# Mutating a nanobody against an ASCH domain

The starting design is a 113-residue nanobody that sits against an ASCH domain-containing protein from Alphaproteobacteria, mainly through its CDR2 and nearby framework.

Target sequence: MVPRLFPGIVAGRKTSTIRWREGPIVPGLLRYVCDGDPALRTIVRVIRVTTMLLRAAAAFLGRAADWPDAVLLDGMREHYPAITLDDAVEIVEHLTPMETEAQQHEPSTVS

Starting nanobody: QVQLQESGGGLVQPGGSLRLSCAASGTISSGYAMGWYRQAPGKERELVASILPGGIINYAESVEGRFTISRDNVKNTLYLQMNSLKPEDTAMYYCRDSKYDSWGQGTQVTVSS

Folding the sequences together gives this model.
Amino acid sequence: MVPRLFPGIVAGRKTSTIRWREGPIVPGLLRYVCDGDPALRTIVRVIRVTTMLLRAAAAFLGRAADWPDAVLLDGMREHYPAITLDDAVEIVEHLTPMETEAQQHEPSTVS
Amino acid sequence: QVQLQESGGGLVQPGGSLRLSCAASGTISSGYAMGWYRQAPGKERELVASILPGGIINYAESVEGRFTISRDNVKNTLYLQMNSLKPEDTAMYYCRDSKYDSWGQGTQVTVSS
Repeated sequence: MVPRLFPGIVAGRKTSTIRWREGPIVPGLLRYVCDGDPALRTIVRVIRVTTMLLRAAAAFLGRAADWPDAVLLDGMREHYPAITLDDAVEIVEHLTPMETEAQQHEPSTVS
Repeated sequence: QVQLQESGGGLVQPGGSLRLSCAASGTISSGYAMGWYRQAPGKERELVASILPGGIINYAESVEGRFTISRDNVKNTLYLQMNSLKPEDTAMYYCRDSKYDSWGQGTQVTVSS
């Protein structure tokens, strides 16, 4: 995870990530690590993984107004220089770190 | 092309621990995921744990909190530390390298009294 995106994950402002050729990812725990500082890491619970063409991702995530194709592609090529809009990607949706922490205590049928 | 060899399986009592190893015959590194899968009799092979590019680690719900995946880049070896083992963990365990879509032969883990 690039350093500029890591604070949004920690703060709960970013609850999805788009991955290419890194799968499979499954529902369960996922640990993000900040590039260049392995002590900066956070854990989230993955709730859903959806595969689609990159060109469909902005609409799927409700970001079509903010992410026209050129913006989306430029952003993705920061991590994946060879990616195209016709490549299949995984949309990984997850809880915030705070929600994840709360859920790990949630089998509350035990006093 | 890479060849993968799993080891460290065996028979263990419930609550016990095992450490699986996956030795690679070549560099097993950057830009690609490696992971552990398992297949119990009559079930489909399922992902247990993976290390993805950027040091991202993913665990299936069934093993979270009990299993730890790690990698030694000097030895080209992927590990799975398995604690608090349950009978439900009984399966053949496989290592996978996503760069070459390579699989090892598997190592049997049996959790039984």

Residues are numbered sequentially along each chain, not by an antibody scheme. All structures and outcomes here are computed, and none is measured in an assay.

The binder's Ile57 and Tyr59 form backbone hydrogen bonds with Arg31 and Leu29 on a target strand, while Ile56 rests on the target's Leu30. Between them, Asn58 lies against the target's Ile25 and hydrogen-bonds to the backbone of Val26 and Leu29. The binder's Leu47, Leu52 and Pro53 cover the target loop from Glu22 to Val26, and framework Glu64 forms a salt bridge with the target's Arg45. All mutations below are in the binder.

## Glycine 55 to aspartate and isoleucine 57 to aspartate

Is this variant a predicted improvement over the starting design? No, it is a step backward, and it is dropped.

Asp57 keeps the backbone bond and packing with the target's Arg31 and adds a salt bridge to it. Asp55, like the glycine, only grazes the target's Arg31 and Val33, while the binder's Leu52 loses its packing against target Glu22. The salt bridge may not repay the cost of stripping water from the new charges, though the trial cannot separate the mutations.

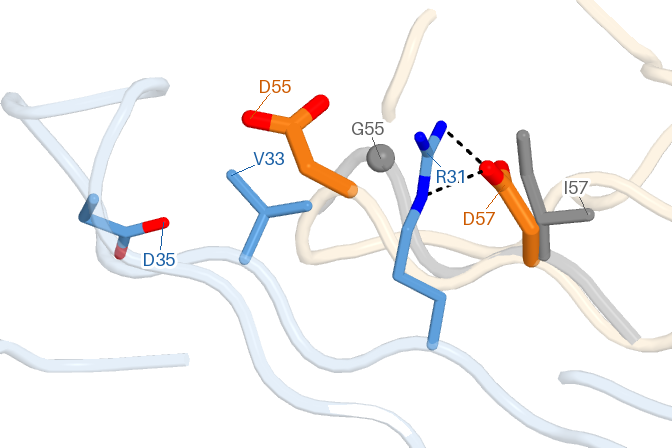
Glycine 55 and isoleucine 57 to aspartate, with old side chains in gray, new ones in orange and the target's Arg31, Val33 and Asp35 in blue. Only one of the repeated predictions is pictured each time, with dashes for its possible hydrogen bonds; only those that persist from model to model count as bonds in the text.

## Alanine 33 to isoleucine and glycine 54 to tyrosine

Does this pair weaken predicted binding? Yes, it does, and it is set aside.

Ala33 in CDR1 only brushes the target's Glu22 and Gly23, as Gly54 in CDR2 does Val33. The variant has no reliable modelled placement, so its contacts are unknown. One of the larger side chains may not fit.

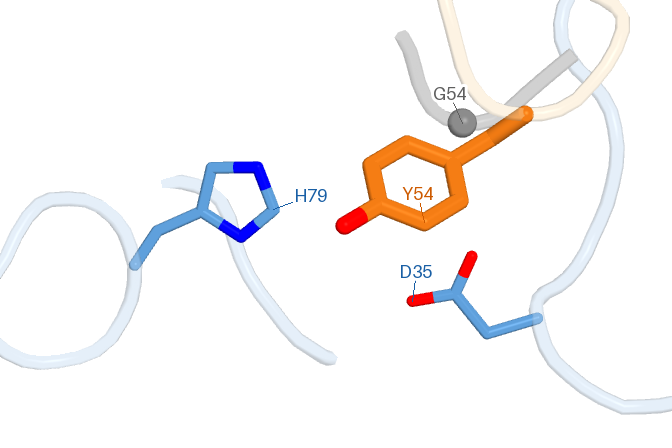
Glycine 54 to tyrosine, with the target's Asp35 and His79.

## Leucine 52 to proline and isoleucine 56 to histidine

How does this variant fare in prediction against the best design so far? It fares far worse and is discarded.

Leu52 lies against the target's Glu22 and Ile25, and Ile56 against Leu30. Proline constrains the backbone and histidine brings polarity to a hydrophobic contact. Either could disturb CDR2, but the variant's position is too uncertain to tell.

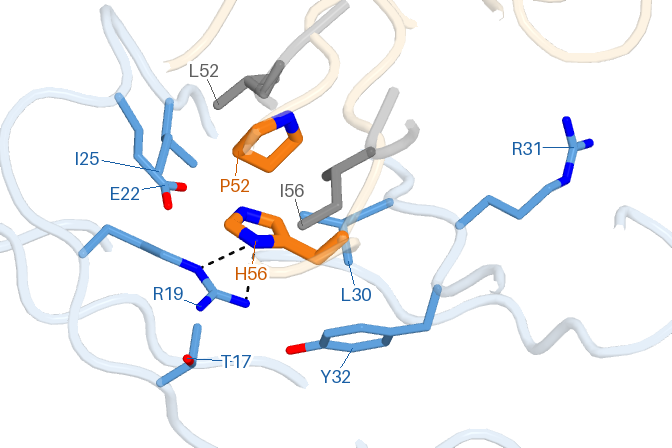
Leucine 52 to proline and isoleucine 56 to histidine, with target residues including Glu22, Ile25 and Leu30.

## Leucine 52 to aspartate and glycine 54 to arginine

If we make these mutations, do we expect to lose affinity? Yes, predicted affinity falls sharply, and neither is kept.

No dependable binding mode emerges. Aspartate would replace the leucine's nonpolar contact with a negative charge beside the target's Glu22, and arginine would add a long, positive side chain near the target's Arg19. Repulsion is plausible at both sites.

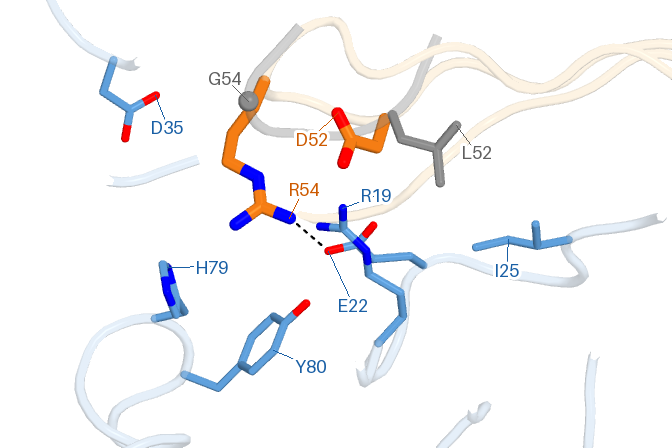
Leucine 52 to aspartate and glycine 54 to arginine, with target residues including Arg19, Glu22 and Ile25.

## Isoleucine 56 to lysine and asparagine 58 to leucine

Would this pair be expected to mature affinity? No, it is predicted to erode it severely, and it is dropped.

Lysine puts a charge where Ile56 meets the target's Leu30. Leucine resembles asparagine in size but lacks the amide that can bond to the target backbone at Val26 and Leu29. Both are possible causes, and the variant cannot be placed with confidence.

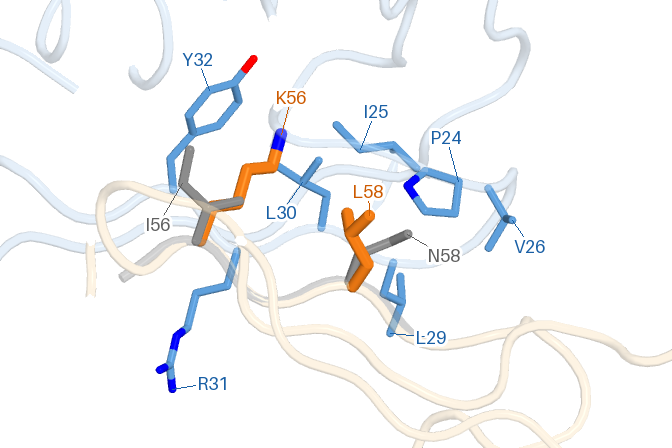
Isoleucine 56 to lysine and asparagine 58 to leucine, laid onto the earlier design's pose, with target residues including Val26, Leu29 and Leu30.

## Asparagine 58 to valine and lysine 99 to glutamate

Do these mutations improve, impair or maintain binding? They are predicted to impair it greatly, so the starting design stays.

Again the modelled placement is unreliable. Lys99 in CDR3 has no stable contact with the target, so suspicion falls on valine, which also lacks the amide of Asn58. An indirect effect of the charge reversal remains possible.

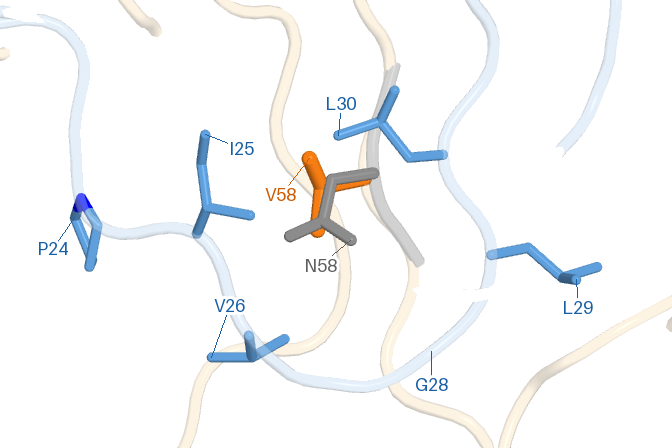
Asparagine 58 to valine, laid onto the earlier design's pose, with target residues including Ile25, Val26 and Leu29.

## Alanine 33 to serine and leucine 52 to methionine

Is this variant a predicted improvement over the best design so far? Yes, and both mutations carry forward.

Where alanine hardly reached the target, Ser33 hydrogen-bonds to the backbone of Glu22. Met52 preserves the leucine's packing on the target's Glu22 and Ile25. A small hydroxyl and a flexible nonpolar chain both seem suited to this loop, though their separate contributions are unknown.

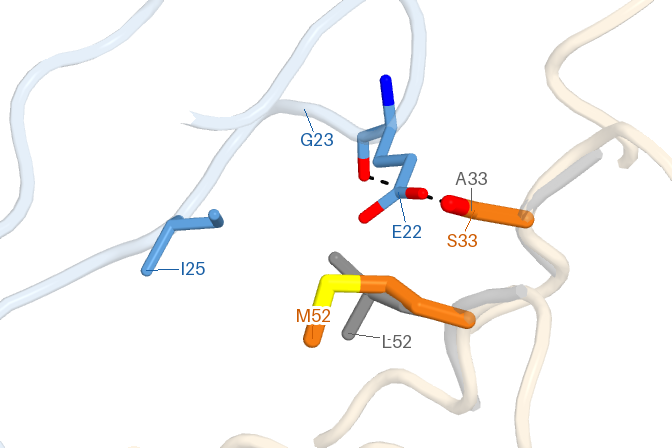
Alanine 33 to serine and leucine 52 to methionine, with the target's Glu22, Gly23 and Ile25.

## Glycine 54 to aspartate and glycine 55 to alanine

Does this pair weaken predicted binding? No, it strengthens it, and the variant becomes the best design so far.

Both glycines only skim the target. Asp54 forms a salt bridge with the target's Arg19, hydrogen-bonds to the backbone of Met1 and rests against His79 in a helix. Ala55 now meets the target's Val33, and the binder's Ile56 gains contact with target Tyr32. Together these apparently outweigh the like charge of target Glu22 near Asp54.

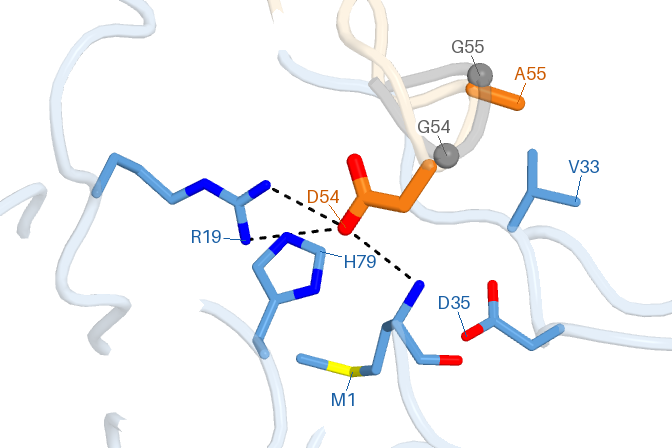
Glycine 54 to aspartate and glycine 55 to alanine, with target residues including Met1, Arg19, Val33 and His79.

## Methionine 52 to tyrosine and asparagine 58 to tyrosine

How does this variant fare against the best design so far? Its predicted binding is far worse, and it is rejected.

Both original residues lie against the target's Ile25, where aromatic rings may be too bulky. Tyrosine is also unlikely to reproduce the short reach of Asn58 to the target backbone. No trustworthy placement is available to check either idea.

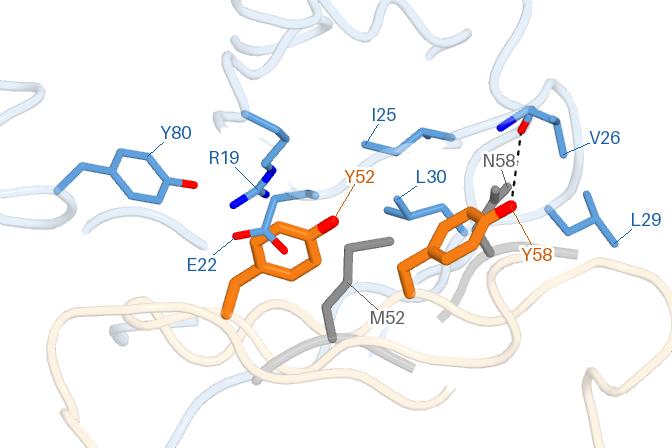
Methionine 52 and asparagine 58 to tyrosine, with target residues including Glu22, Ile25, Val26 and Leu29.

## Serine 98 to histidine

If we make this mutation, do we expect to lose affinity? Yes, predicted affinity falls, so serine stays.

Ser98 in CDR3 hydrogen-bonds to the backbone of the target's Arg21. Histidine trades that bond for packing on target Glu22. Meanwhile, the binder's Met52 loses contact with Glu22, and Asp54 moves away from it and loses its bond to target Met1. The larger ring seems to unsettle the fit beyond its own position.

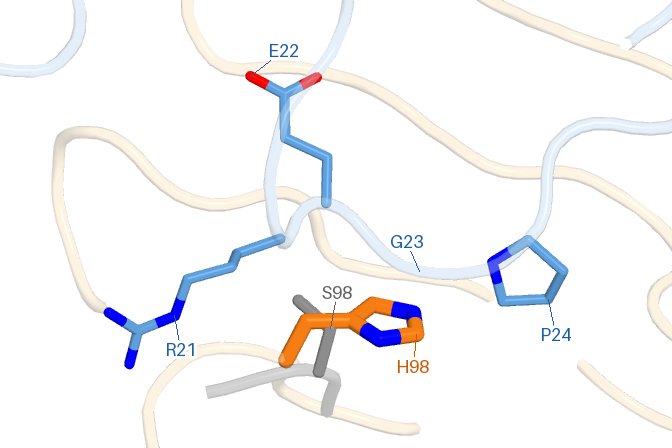
Serine 98 to histidine, with the target's Arg21, Glu22, Gly23 and Pro24.

## Serine 50 to aspartate and proline 53 to isoleucine

Would this pair be expected to mature affinity? No, predicted affinity erodes badly, and neither mutation is retained.

Ser50 makes no consistent target contact, while Pro53 rests on the target's Glu22. A new charge at 50 or branched bulk at 53 might distort CDR2, but the variant's placement is too doubtful to explain the result.

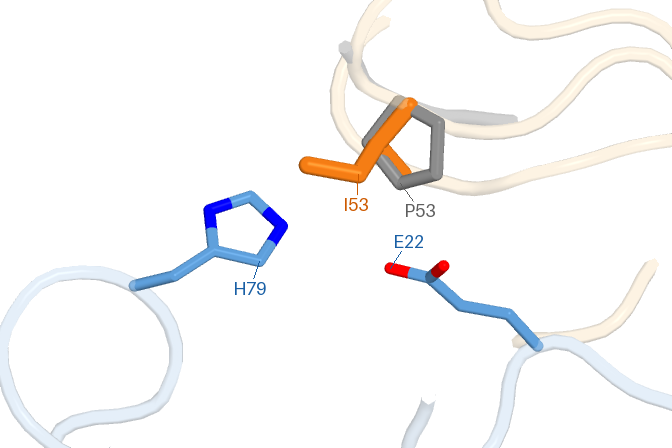
Proline 53 to isoleucine, laid onto the earlier design's pose, with the target's Glu22 and His79.

## Tyrosine 59 to leucine

Does this mutation improve, impair or maintain binding? It likely maintains it: the prediction is about level, and tyrosine stays.

Leu59 keeps the backbone bond to the target's Leu29 and adds packing against it. However, the binder's Tyr37 and Ala55 lose contact with target Pro24 and Val33, and its Glu61 loses a backbone bond to target Pro27. Gains and losses may cancel, and the ring appears dispensable.

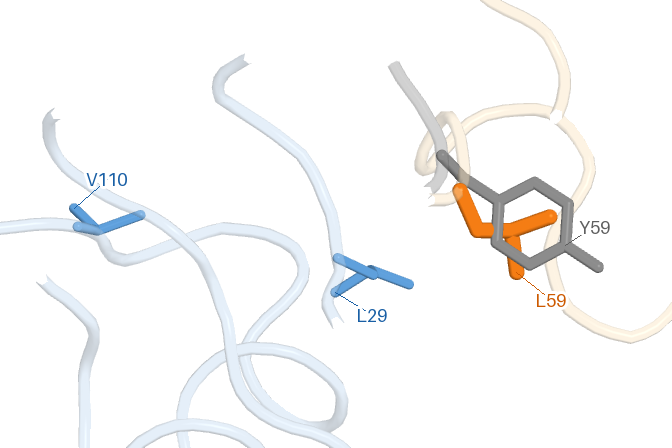
Tyrosine 59 to leucine, with the target's Leu29 and Val110.

## Isoleucine 56 to leucine and isoleucine 57 to tryptophan

Is this variant a predicted improvement over the best design so far? No, it is a large step backward, and both isoleucines remain.

Trp57 keeps the backbone bond to the target's Arg31 and spreads its packing to Leu29, Leu30 and Ile43. The binder's Ala55 and Glu64 gain hydrogen bonds to target Arg31 and Leu29, respectively. But Leu56 holds only target Leu30, letting go of Tyr32, and the binder's Ser33 loses its bond to target Glu22. These losses hardly explain so large a drop, which shows that added contacts need not mean a better design.

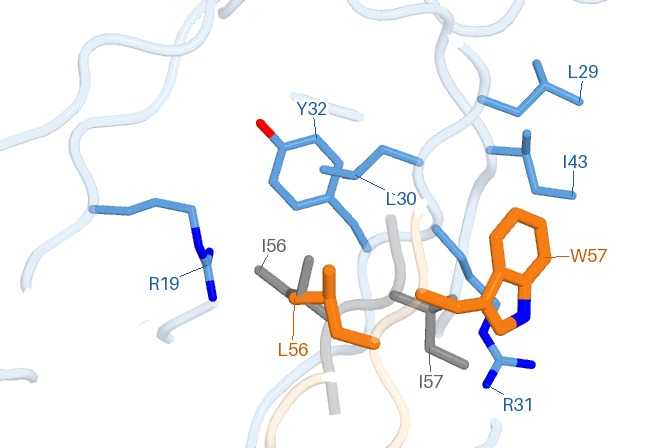
Isoleucine 56 to leucine and isoleucine 57 to tryptophan, with target residues including Leu29, Leu30, Arg31, Tyr32 and Ile43.

## Proline 53 to serine

Does this mutation weaken predicted binding? No, it strengthens it, and Ser53 joins the best design so far.

Proline presses on the target's Glu22, whereas serine only brushes Glu22 and His79. Farther away, the binder's Glu64 gains packing on target Gly28. The local contacts do not explain the gain; a small residue without proline's ring may let CDR2 settle more comfortably.

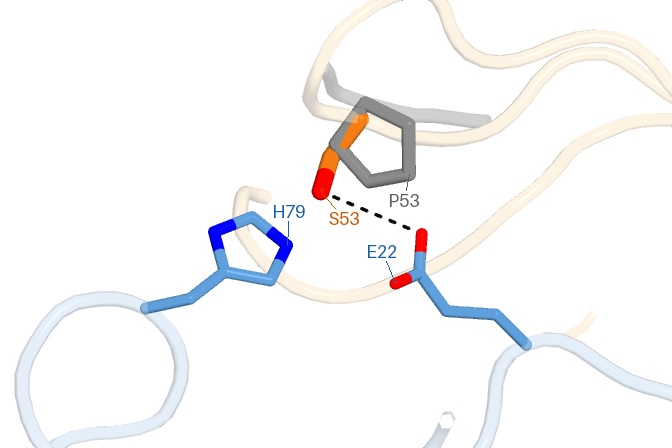
Proline 53 to serine, with the target's Glu22 and His79.

## Isoleucine 57 to methionine

How does this variant fare against the best design so far? It fares about equally in prediction, and isoleucine stays.

Met57 makes the same backbone bond and packing with the target's Arg31. A moderately sized nonpolar side chain seems sufficient here.

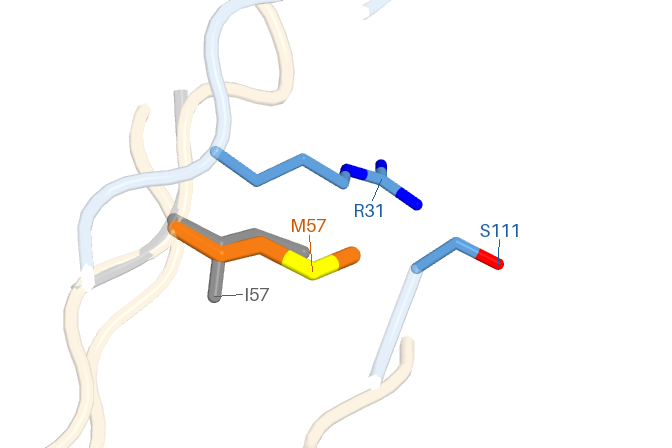
Isoleucine 57 to methionine, with the target's Arg31 and Ser111.

## Aspartate 54 to leucine

If we make this mutation, do we expect to lose affinity? Yes, predicted affinity falls, so aspartate stays.

Leu54 lies against the target's Met1, Asp35 and His79 but gives up the salt bridge to Arg19 and the backbone bond to Met1. The binder's Ser53 picks up a hydrogen bond to Arg19, apparently without compensating. This single mutation suggests that aspartate's polar contacts are worth more than nonpolar packing, despite the nearby target Glu22.

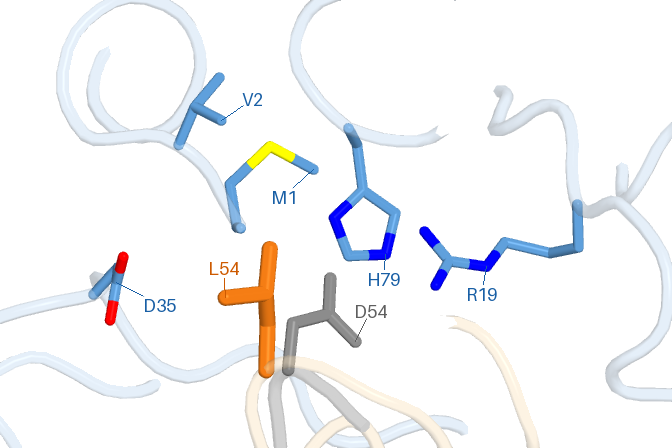
Aspartate 54 to leucine, with target residues including Met1, Arg19, Asp35 and His79.

## The final design

The best design overall carries alanine 33 to serine, leucine 52 to methionine, proline 53 to serine, glycine 54 to aspartate and glycine 55 to alanine. Its interface is confidently modelled, and its predicted binding is far better than the start's.

Final nanobody: QVQLQESGGGLVQPGGSLRLSCAASGTISSGYSMGWYRQAPGKERELVASIMSDAIINYAESVEGRFTISRDNVKNTLYLQMNSLKPEDTAMYYCRDSKYDSWGQGTQVTVSS

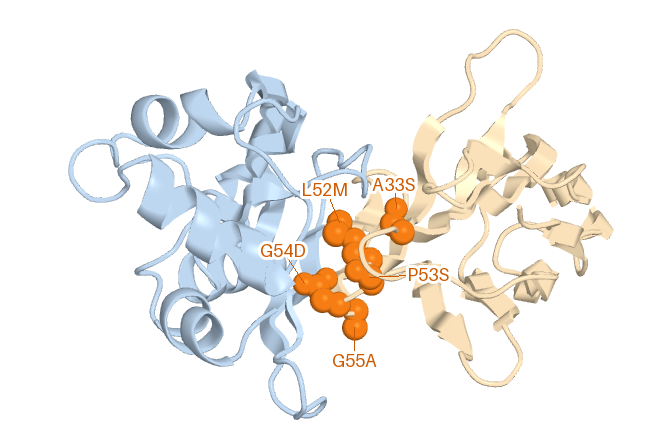
The final complex, with the target in pale blue, the binder in pale orange and side chains that differ from the start as orange spheres.

## What this target wants from a binder

Along the target's Leu29 to Tyr32 strand, the predictions favor backbone pairing through binder positions 57 and 59, with isoleucine at 56. Position 57 accepts isoleucine or methionine, and 59 tyrosine or leucine. They favor keeping Asn58: every variant replacing it fares far worse, although each carries a second mutation.

Against the target's Arg21 to Val26 loop, they favor small hydrogen-bonding serines at binder positions 33 and 98, a flexible nonpolar chain at 52 and serine at 53. Aspartate at 54 suits the target's Arg19 and Met1, with a small alanine beside it. The binder's Tyr32, Tyr37, Leu47, Glu61, Glu64 and Arg96 complete the modelled interface but are never varied.

The predictions argue against histidine at 98 and leucine at 54. Less certainly, since the evidence comes from paired mutations, they disfavor charges at 52 and 55 to 57, proline at 52, and bulky replacements at 33, 52 to 54, 57 and 58.